A nanobody against a Bacillota flavodoxin

Let's begin with a phenylalanine. It sits on a helix of our target, a flavodoxin from Bacillota, where the binder's CDR3 loop comes to meet it.

Here is the target: MKRAVIYYSLSGNTEKYAKDLAHEIGADLIKIKMKNPLPNVKWKQFLIGGRQAIFHEKPEIEHLSQNMDQYDEIIIGTPIWAGQAASPINTVLERKEIAEKATAVFTLSGSGNNTKCAARLRKELPNLKTVSSFVDMNNETAKENPEKLRELVKEIQNGEK

And here is the starting nanobody: QVQLVESGGGSVQAGGSLRLSCAASGYTGSIQILGWFRQAPGKEREGVAALIRIDGSTYYADSVKGRFTVSLDNAKNTVYLQMNSLKPEDTALYYCAAFEPLYYSEDSGDVIKYWGQGTQVTVSA

Co-folded model of the target and the binder:
Amino acid sequence: MKRAVIYYSLSGNTEKYAKDLAHEIGADLIKIKMKNPLPNVKWKQFLIGGRQAIFHEKPEIEHLSQNMDQYDEIIIGTPIWAGQAASPINTVLERKEIAEKATAVFTLSGSGNNTKCAARLRKELPNLKTVSSFVDMNNETAKENPEKLRELVKEIQNGEK
Amino acid sequence: QVQLVESGGGSVQAGGSLRLSCAASGYTGSIQILGWFRQAPGKEREGVAALIRIDGSTYYADSVKGRFTVSLDNAKNTVYLQMNSLKPEDTALYYCAAFEPLYYSEDSGDVIKYWGQGTQVTVSA
Repeated sequence: MKRAVIYYSLSGNTEKYAKDLAHEIGADLIKIKMKNPLPNVKWKQFLIGGRQAIFHEKPEIEHLSQNMDQYDEIIIGTPIWAGQAASPINTVLERKEIAEKATAVFTLSGSGNNTKCAARLRKELPNLKTVSSFVDMNNETAKENPEKLRELVKEIQNGEK
Repeated sequence: QVQLVESGGGSVQAGGSLRLSCAASGYTGSIQILGWFRQAPGKEREGVAALIRIDGSTYYADSVKGRFTVSLDNAKNTVYLQMNSLKPEDTALYYCAAFEPLYYSEDSGDVIKYWGQGTQVTVSA
């Protein structure tokens, strides 16, 4: 079983859990980068990111150098923007070879609520089995994230059956 | 309470133009994302064009780029959609929308959404 964790991270919180997950399941770690990154000004990130999520935009991303054909399963990591996945995820999931292999998603949010994102991704990803929600460190329930990660690892590895 | 009222819809032959208007009342300065969605019969509502008030930046769906222009008259609190080179595929109910995002970059905070009742655009071959 060859796996990749493909993720987008703006502030590094999603990246932290992507790294930990990839280590635990022995997966390659693949970072999504926008060709035109959001400005490094918080109010602009807030408004532009929000617009992109609301309108389901597909910003251009830098080329993913890895050959996706080598992977049997893909795990998607994303922050939640305005109730949805971060917009670069929309661009990546246009690639059918990625979308068909996506079996798990984890999300990073301030509140832990990923209900709208999960509902949309279950419609778009034909083989999606598991969606897990982590909270950022400003939420006191973030101390539960390590157990959620262990549960996600178990679900991914049990899915080998 | 913000209310949005669309106008300017109608019937036009392919290649024609229409200009939609969306008058906002009860507007607060906190609303920064404004735009247009459309819904054709039997299809899901889709985003067409958006504008961020404070910096004037715009977004257009690929299907309308180069043909549609979104703009804002701040003095009148009115959002416009100029639709040129119209195609039968543009036939839909067009909704004005305004959004007040309640999140920071990695928060799933809700968006306050304001919708108009829609204005019909019909493009005949």

Numbering runs sequentially along each chain, with no antibody scheme. That phenylalanine is the target's F46, and its helical neighbors include W43, L47, I48, R51, I54 and F55. Nearby lie target loops carrying S11, A82 and G110. Every structure and outcome here is computed, and none is confirmed by experiment. Each trial makes swaps in the best binder so far, which we call the reference.

Trial 1. Computed for F99->E: far weaker binding. In the reference, this CDR3 phenylalanine rests against the target's I54 and F55. With glutamate, no reliable complex emerges, so we have no new contacts to inspect. The likely problem is that a charged group is a poor partner for two hydrophobic side chains. We keep the starting design.

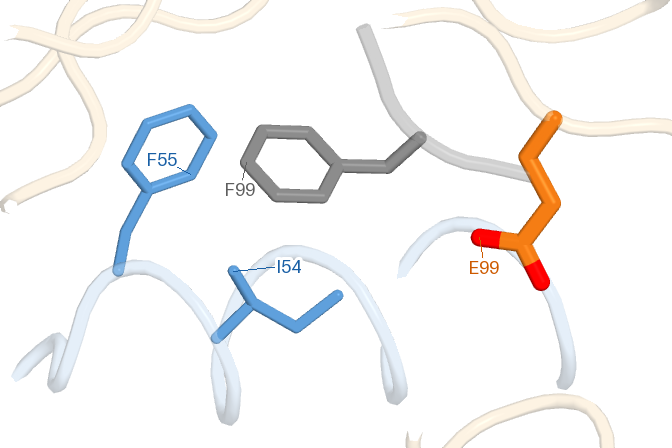
F99->E beside the target's I54 and F55, with the old side chain gray, the new one orange and target residues blue. Each close-up shows one of several predicted models, with close polar atoms joined by dashes; the description keeps to bonds found in a majority of the models.

Trial 2. Next is S57->G/Y103->T, and the predicted verdict is an equivalent binder. In CDR2, S57 only grazes the target's R51, and glycine has no lasting contact. In CDR3, Y103 lies against the target's F46, which the smaller threonine hardly reaches. This suggests that neither original contact contributes much. The reference stays.

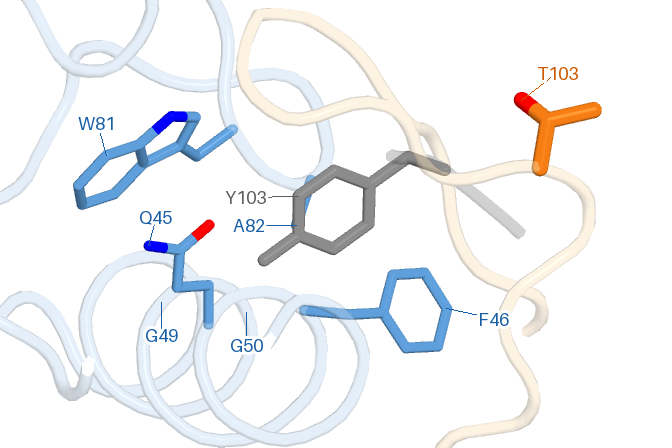
Y103->T, with target residues including F46, W81 and A82.

Trial 3. As a result of I54->T/S57->T, much of the predicted affinity is lost. Both positions are in CDR2, where the binder's I54 leans on the target's W43 and S57 brushes R51. The variant finds no dependable placement. Threonine is smaller and more polar than isoleucine, so it may cover the tryptophan poorly, but we cannot separate that from the added branch at 57. We drop both swaps.

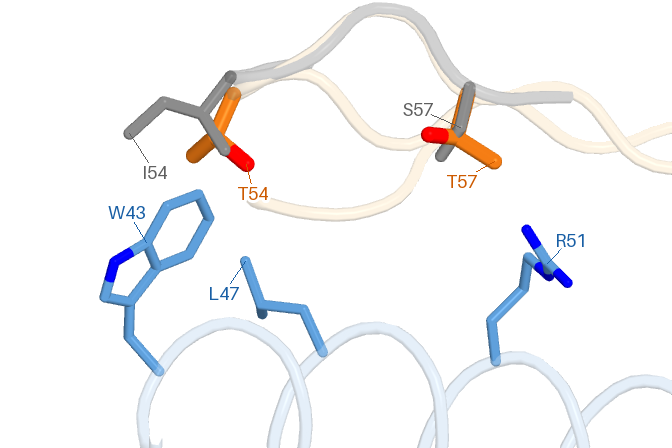
I54->T/S57->T laid onto the reference pose, near the target's W43, L47 and R51.

Trial 4. If F99->W/S105->N is introduced, we expect binding to be severely impaired. Before these CDR3 swaps, F99 meets the target's I54 and F55, while S105 skims I80 and W81. Afterward, the binding geometry is uncertain. Tryptophan is still aromatic but may be too large here, although the asparagine could also be responsible. Neither is kept.

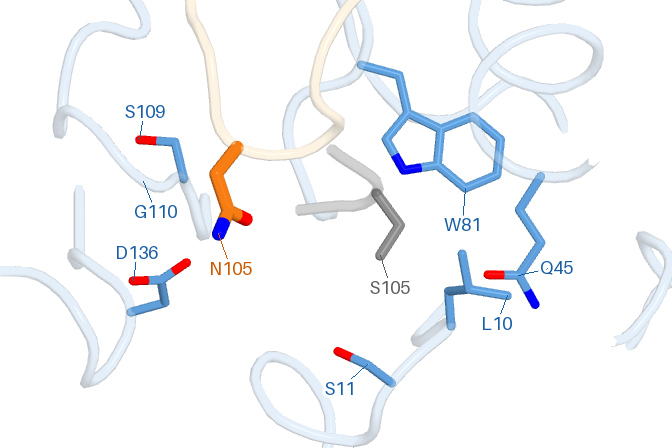
S105->N laid onto the reference pose, with target residues including S11, W81 and D136.

Trial 5. For Y103->W, the computation gives tighter binding. The tyrosine touches the target's F46, whereas the tryptophan settles on the target's G110, where the absence of a side chain can let a flat ring approach. Further along CDR3, hydrogen bonds appear from S105 to the target's D136, from the E106 backbone to S11, and from D107 to S9. The benefit may therefore come from how the whole loop sits. This becomes the reference.

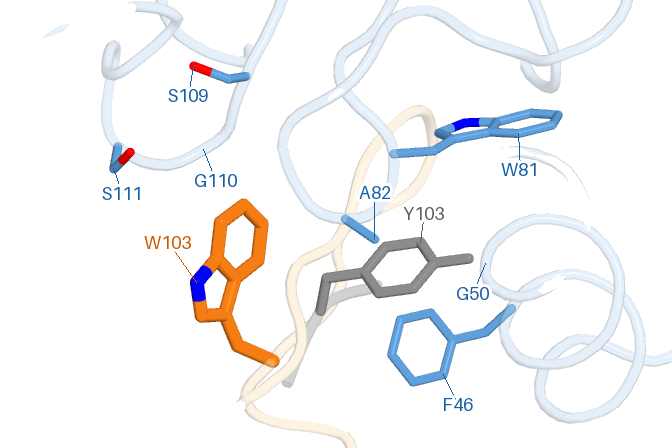
Y103->W, with target residues including F46, W81 and G110.

Trial 6. For I33->Y/Y104->P, the predicted verdict is a badly impaired binder. In CDR1, I33 contacts the target's L47 and R51. Tyrosine leaves R51, lies against the target's L47, G50 and I54, and hydrogen bonds to the backbone of F46 and L47. In CDR3, proline gives up Y104's contact with F46. The binder's A50 also loses R51, and W103 loses the target's G110. Either the bulky ring or the rigid proline could be disturbing the fit, and we discard both.

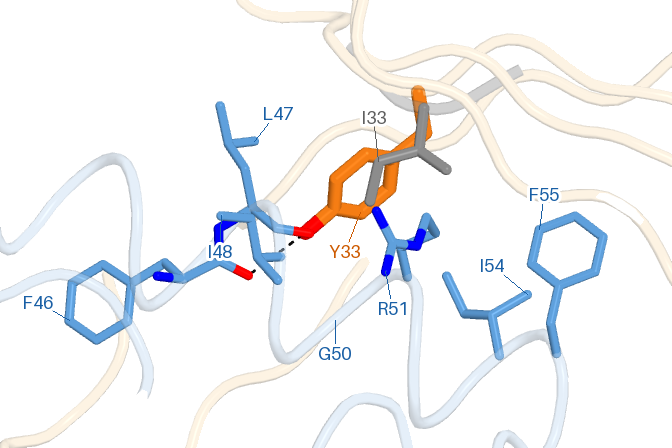
I33->Y, with target residues including F46, L47, R51 and I54.

Trial 7. With Y104->T/G109->S, predicted affinity is gained. Position 104 moves from the target's F46 to its G110 and S111, hydrogen bonding to the G110 backbone. The binder's G109 already pairs backbone to backbone with the target's I80 and A82. Serine extends that pairing to G83, adds a bond to the A82 backbone and touches F46. Meanwhile, W103 shifts from the target's G110 to F46, I33 lets go of L47, and the E106 backbone releases S11. Small hydroxyl side chains plausibly suit this exposed target backbone, though the two share the credit. Both go into the reference.

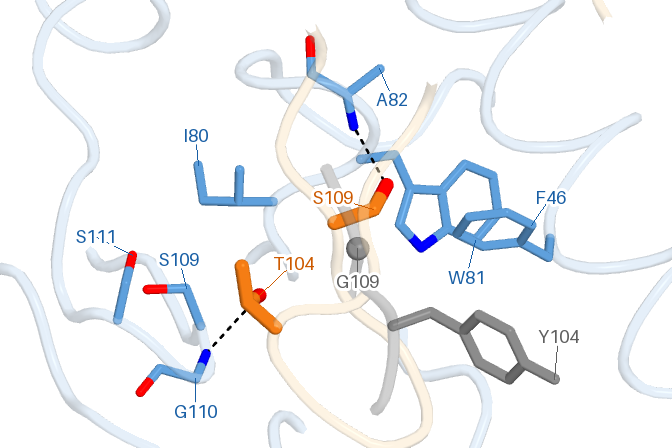
Y104->T/G109->S, with target residues including F46, I80, A82 and G110.

Trial 8. If we introduce P101->L/W103->P, the prediction is an improvement. Both original CDR3 residues contact the target's F46. Leucine keeps that contact and also reaches L47, G50 and A82, spanning the helix and the neighboring loop. Proline at 103 still touches F46, and the binder's D107 gains a hydrogen bond to S11. Broader hydrophobic packing is a reasonable explanation, but proline may also help shape the loop. We carry both forward.

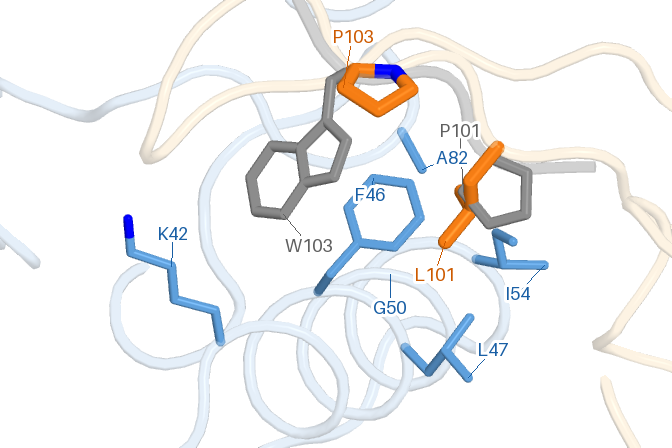
P101->L/W103->P, with target residues including F46, L47, G50 and A82.

Trial 9. Computed for T104->Y/S108->D: weaker binding. Tyrosine retains contact with the target's S111 but loses threonine's packing and hydrogen bond at G110. Aspartate preserves serine's contacts with the target's S109 and G110, packs against that glycine too, and adds a bond to the S111 backbone. The binder's D110 even gains a salt bridge to the target's K116. Perhaps the ring fits poorly, or the new charge is costly to shield from water. The reference stands.

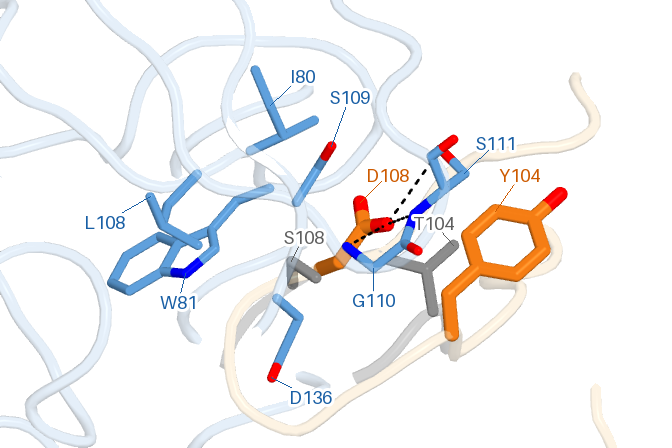
T104->Y/S108->D, with target residues including S109, G110, S111 and D136.

Trial 10. For S109->L, the predicted verdict is an impaired binder. Leucine packs against the target's F46, W81 and A82 and keeps the backbone pairing with I80 and A82. However, the pairing with G83 and serine's extra bond to A82 disappear. L101 also loses A82, and E106 trades its salt bridge with the target's K42 for a backbone hydrogen bond, while D107 gains contacts at N13. Bulk here seems to cost more than its packing returns, so serine stays.

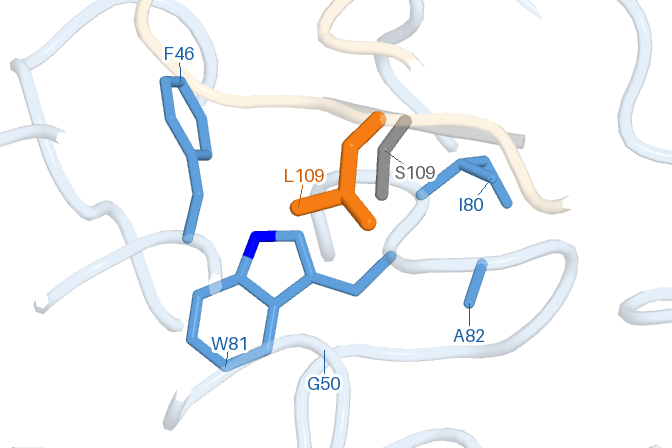
S109->L, with target residues including F46, W81 and A82.

Trial 11. With I33->L, predicted affinity is neither gained nor lost. Either CDR1 residue lies against the target's R51, as we might expect from side chains of equal size and similar chemistry. Elsewhere, E106 picks up the target's S11 and exchanges its K42 salt bridge for a backbone hydrogen bond. We keep isoleucine.

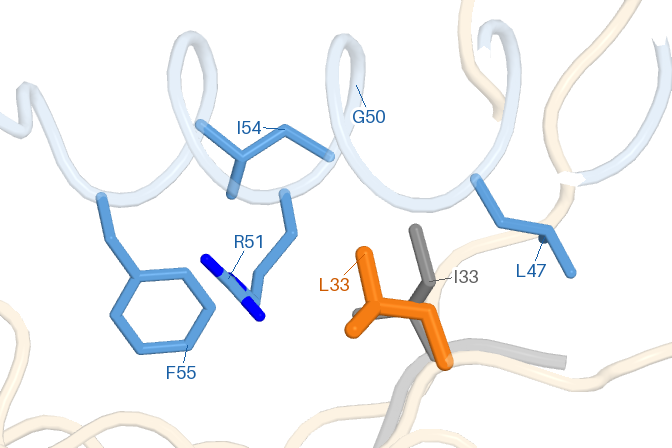
I33->L, with target residues including L47 and R51.

Trial 12. If D110->E is introduced, we expect essentially no change. This CDR3 aspartate only skims the target's A82, G83 and N113. The longer glutamate also brushes I80 and S111, without engaging any of them firmly. E106 gains contact with the target's S11, and D107 loses its bond to N13. The charge is conserved and the contacts stay marginal, which probably explains the tie. Aspartate remains.

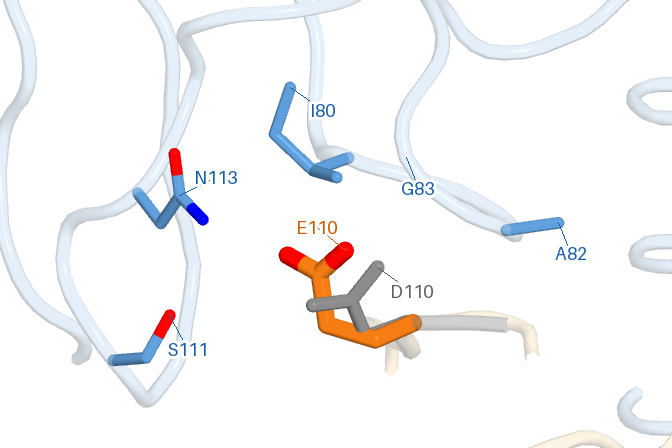
D110->E, with target residues including A82, G83 and N113.

Trial 13. The computation for E106->P shows virtually unaltered binding. Glutamate at this CDR3 position forms a salt bridge with the target's K42, which proline scarcely touches. That bridge appears dispensable, perhaps because water competes well for both charges. The reference is unchanged.

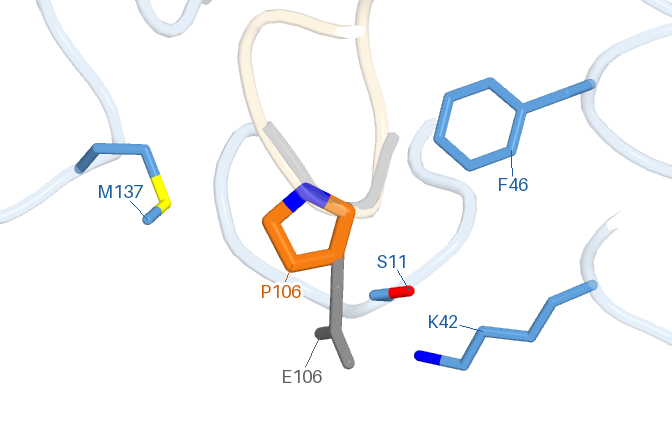
E106->P, with target residues including K42 and F46.

Trial 14. For P103->I/S105->G, the predicted verdict is a comparable binder. Isoleucine contacts the target's F46 just as proline does, while glycine gives up serine's hydrogen bond to D136. T104 loses its bond to the target's G110, and D107 its bond to N13. E106 loses its salt bridge but finds new contacts with S11, N13 and K42. These polar contacts may simply compensate for one another. We adopt neither swap.

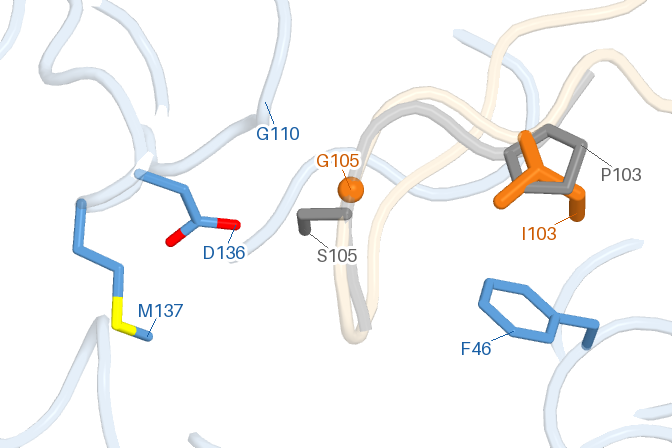
P103->I/S105->G, with target residues including F46, G110 and D136.

Trial 15. As a result of F99->I/S109->W, predicted affinity falls. Isoleucine holds on to the target's I54 but loses F55. Tryptophan spreads over the target's F46, G49, G50, W81 and A82, yet forfeits the same hydrogen bonds to G83 and A82 that leucine did. L101 again loses A82, and the links from S105 to D136 and from E106 to K42 vanish. Crowding at 109 would fit trial 10, though the smaller residue at 99 may contribute. We keep the reference.

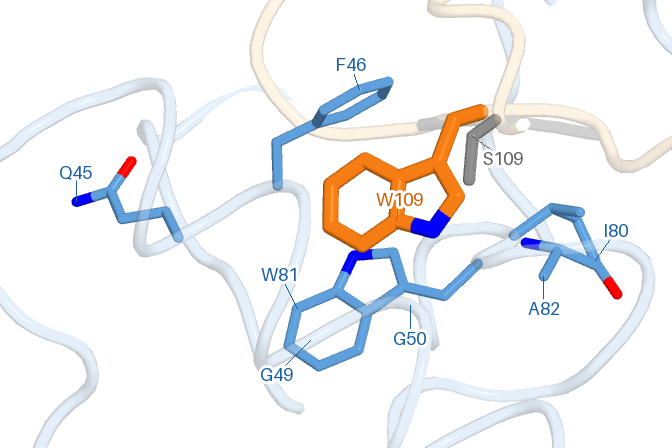
S109->W, with target residues including F46, G50, W81 and A82.

Trial 16. If we make S108->R, binding is predicted to stay about level. Serine contacts the target's S109 and bonds to its G110 backbone. Arginine gives up that bond, but forms a salt bridge with the target's D136, hydrogen bonds to S11, and lies along its N13, P79, I80, L108 and S109. The binder's D107 loses bonds to N13 and the S11 backbone, and rearranges against W81. The gains and losses apparently cancel, and serine stays.

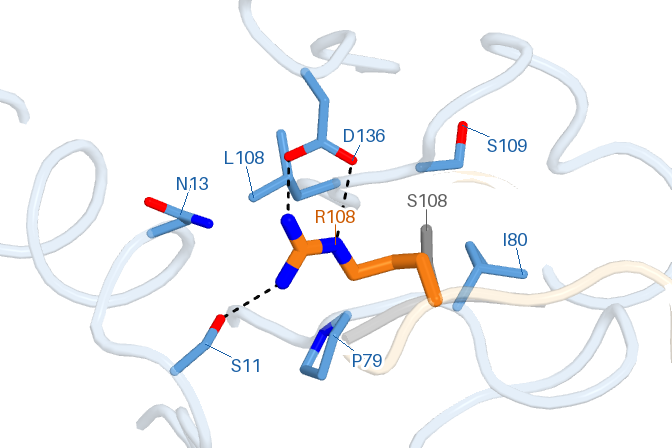
S108->R, with target residues including S11, N13 and D136.

The best design overall is the one from trial 8. It carries P101->L/Y103->P/Y104->T/G109->S, all in CDR3, and is predicted to bind far better than the start, with a confidently modelled interface.

Here is its sequence: QVQLVESGGGSVQAGGSLRLSCAASGYTGSIQILGWFRQAPGKEREGVAALIRIDGSTYYADSVKGRFTVSLDNAKNTVYLQMNSLKPEDTALYYCAAFELLPTSEDSSDVIKYWGQGTQVTVSA

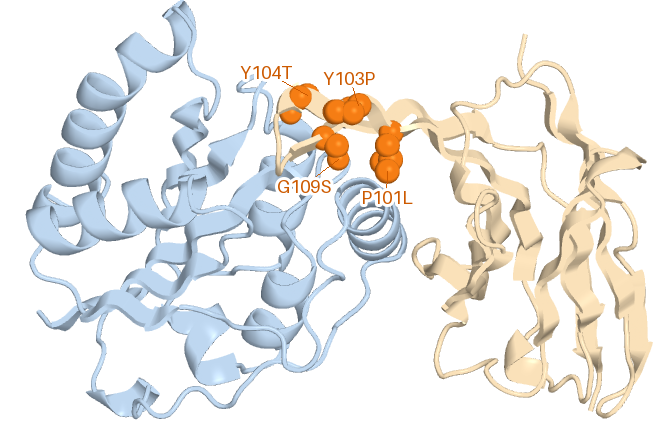
The whole final complex, with the target pale blue, the binder pale orange and the side chains that differ from the start as orange spheres.

So what does this target want? On its helical face, the predictions favor hydrophobic cover. The binder's F99 and framework F37 meet the target's I54 and F55, while L101 spans F46, L47, G50 and A82. From CDR2, I52 and Y59 contact the target's R51, and I54 covers W43, although these positions are never tested alone. Position 33 accepts either isoleucine or leucine, and 103 needs no aromatic ring.

At the target's loops, the predictions favor small polar side chains and backbone pairing. The binder's S109 lies along the target's I80, A82 and G83, and T104 sits at its G110. The clearest things to avoid are a negative charge at binder position 99 and bulk at 109. Other replacements at 99, threonine at 54, tyrosine at 33 and proline or tyrosine at 104 deserve caution, though each is seen only with another swap. Salt bridges from binder positions 106 and 108 bring no clear predicted gain, so the design rests more on a good fit than on added charges.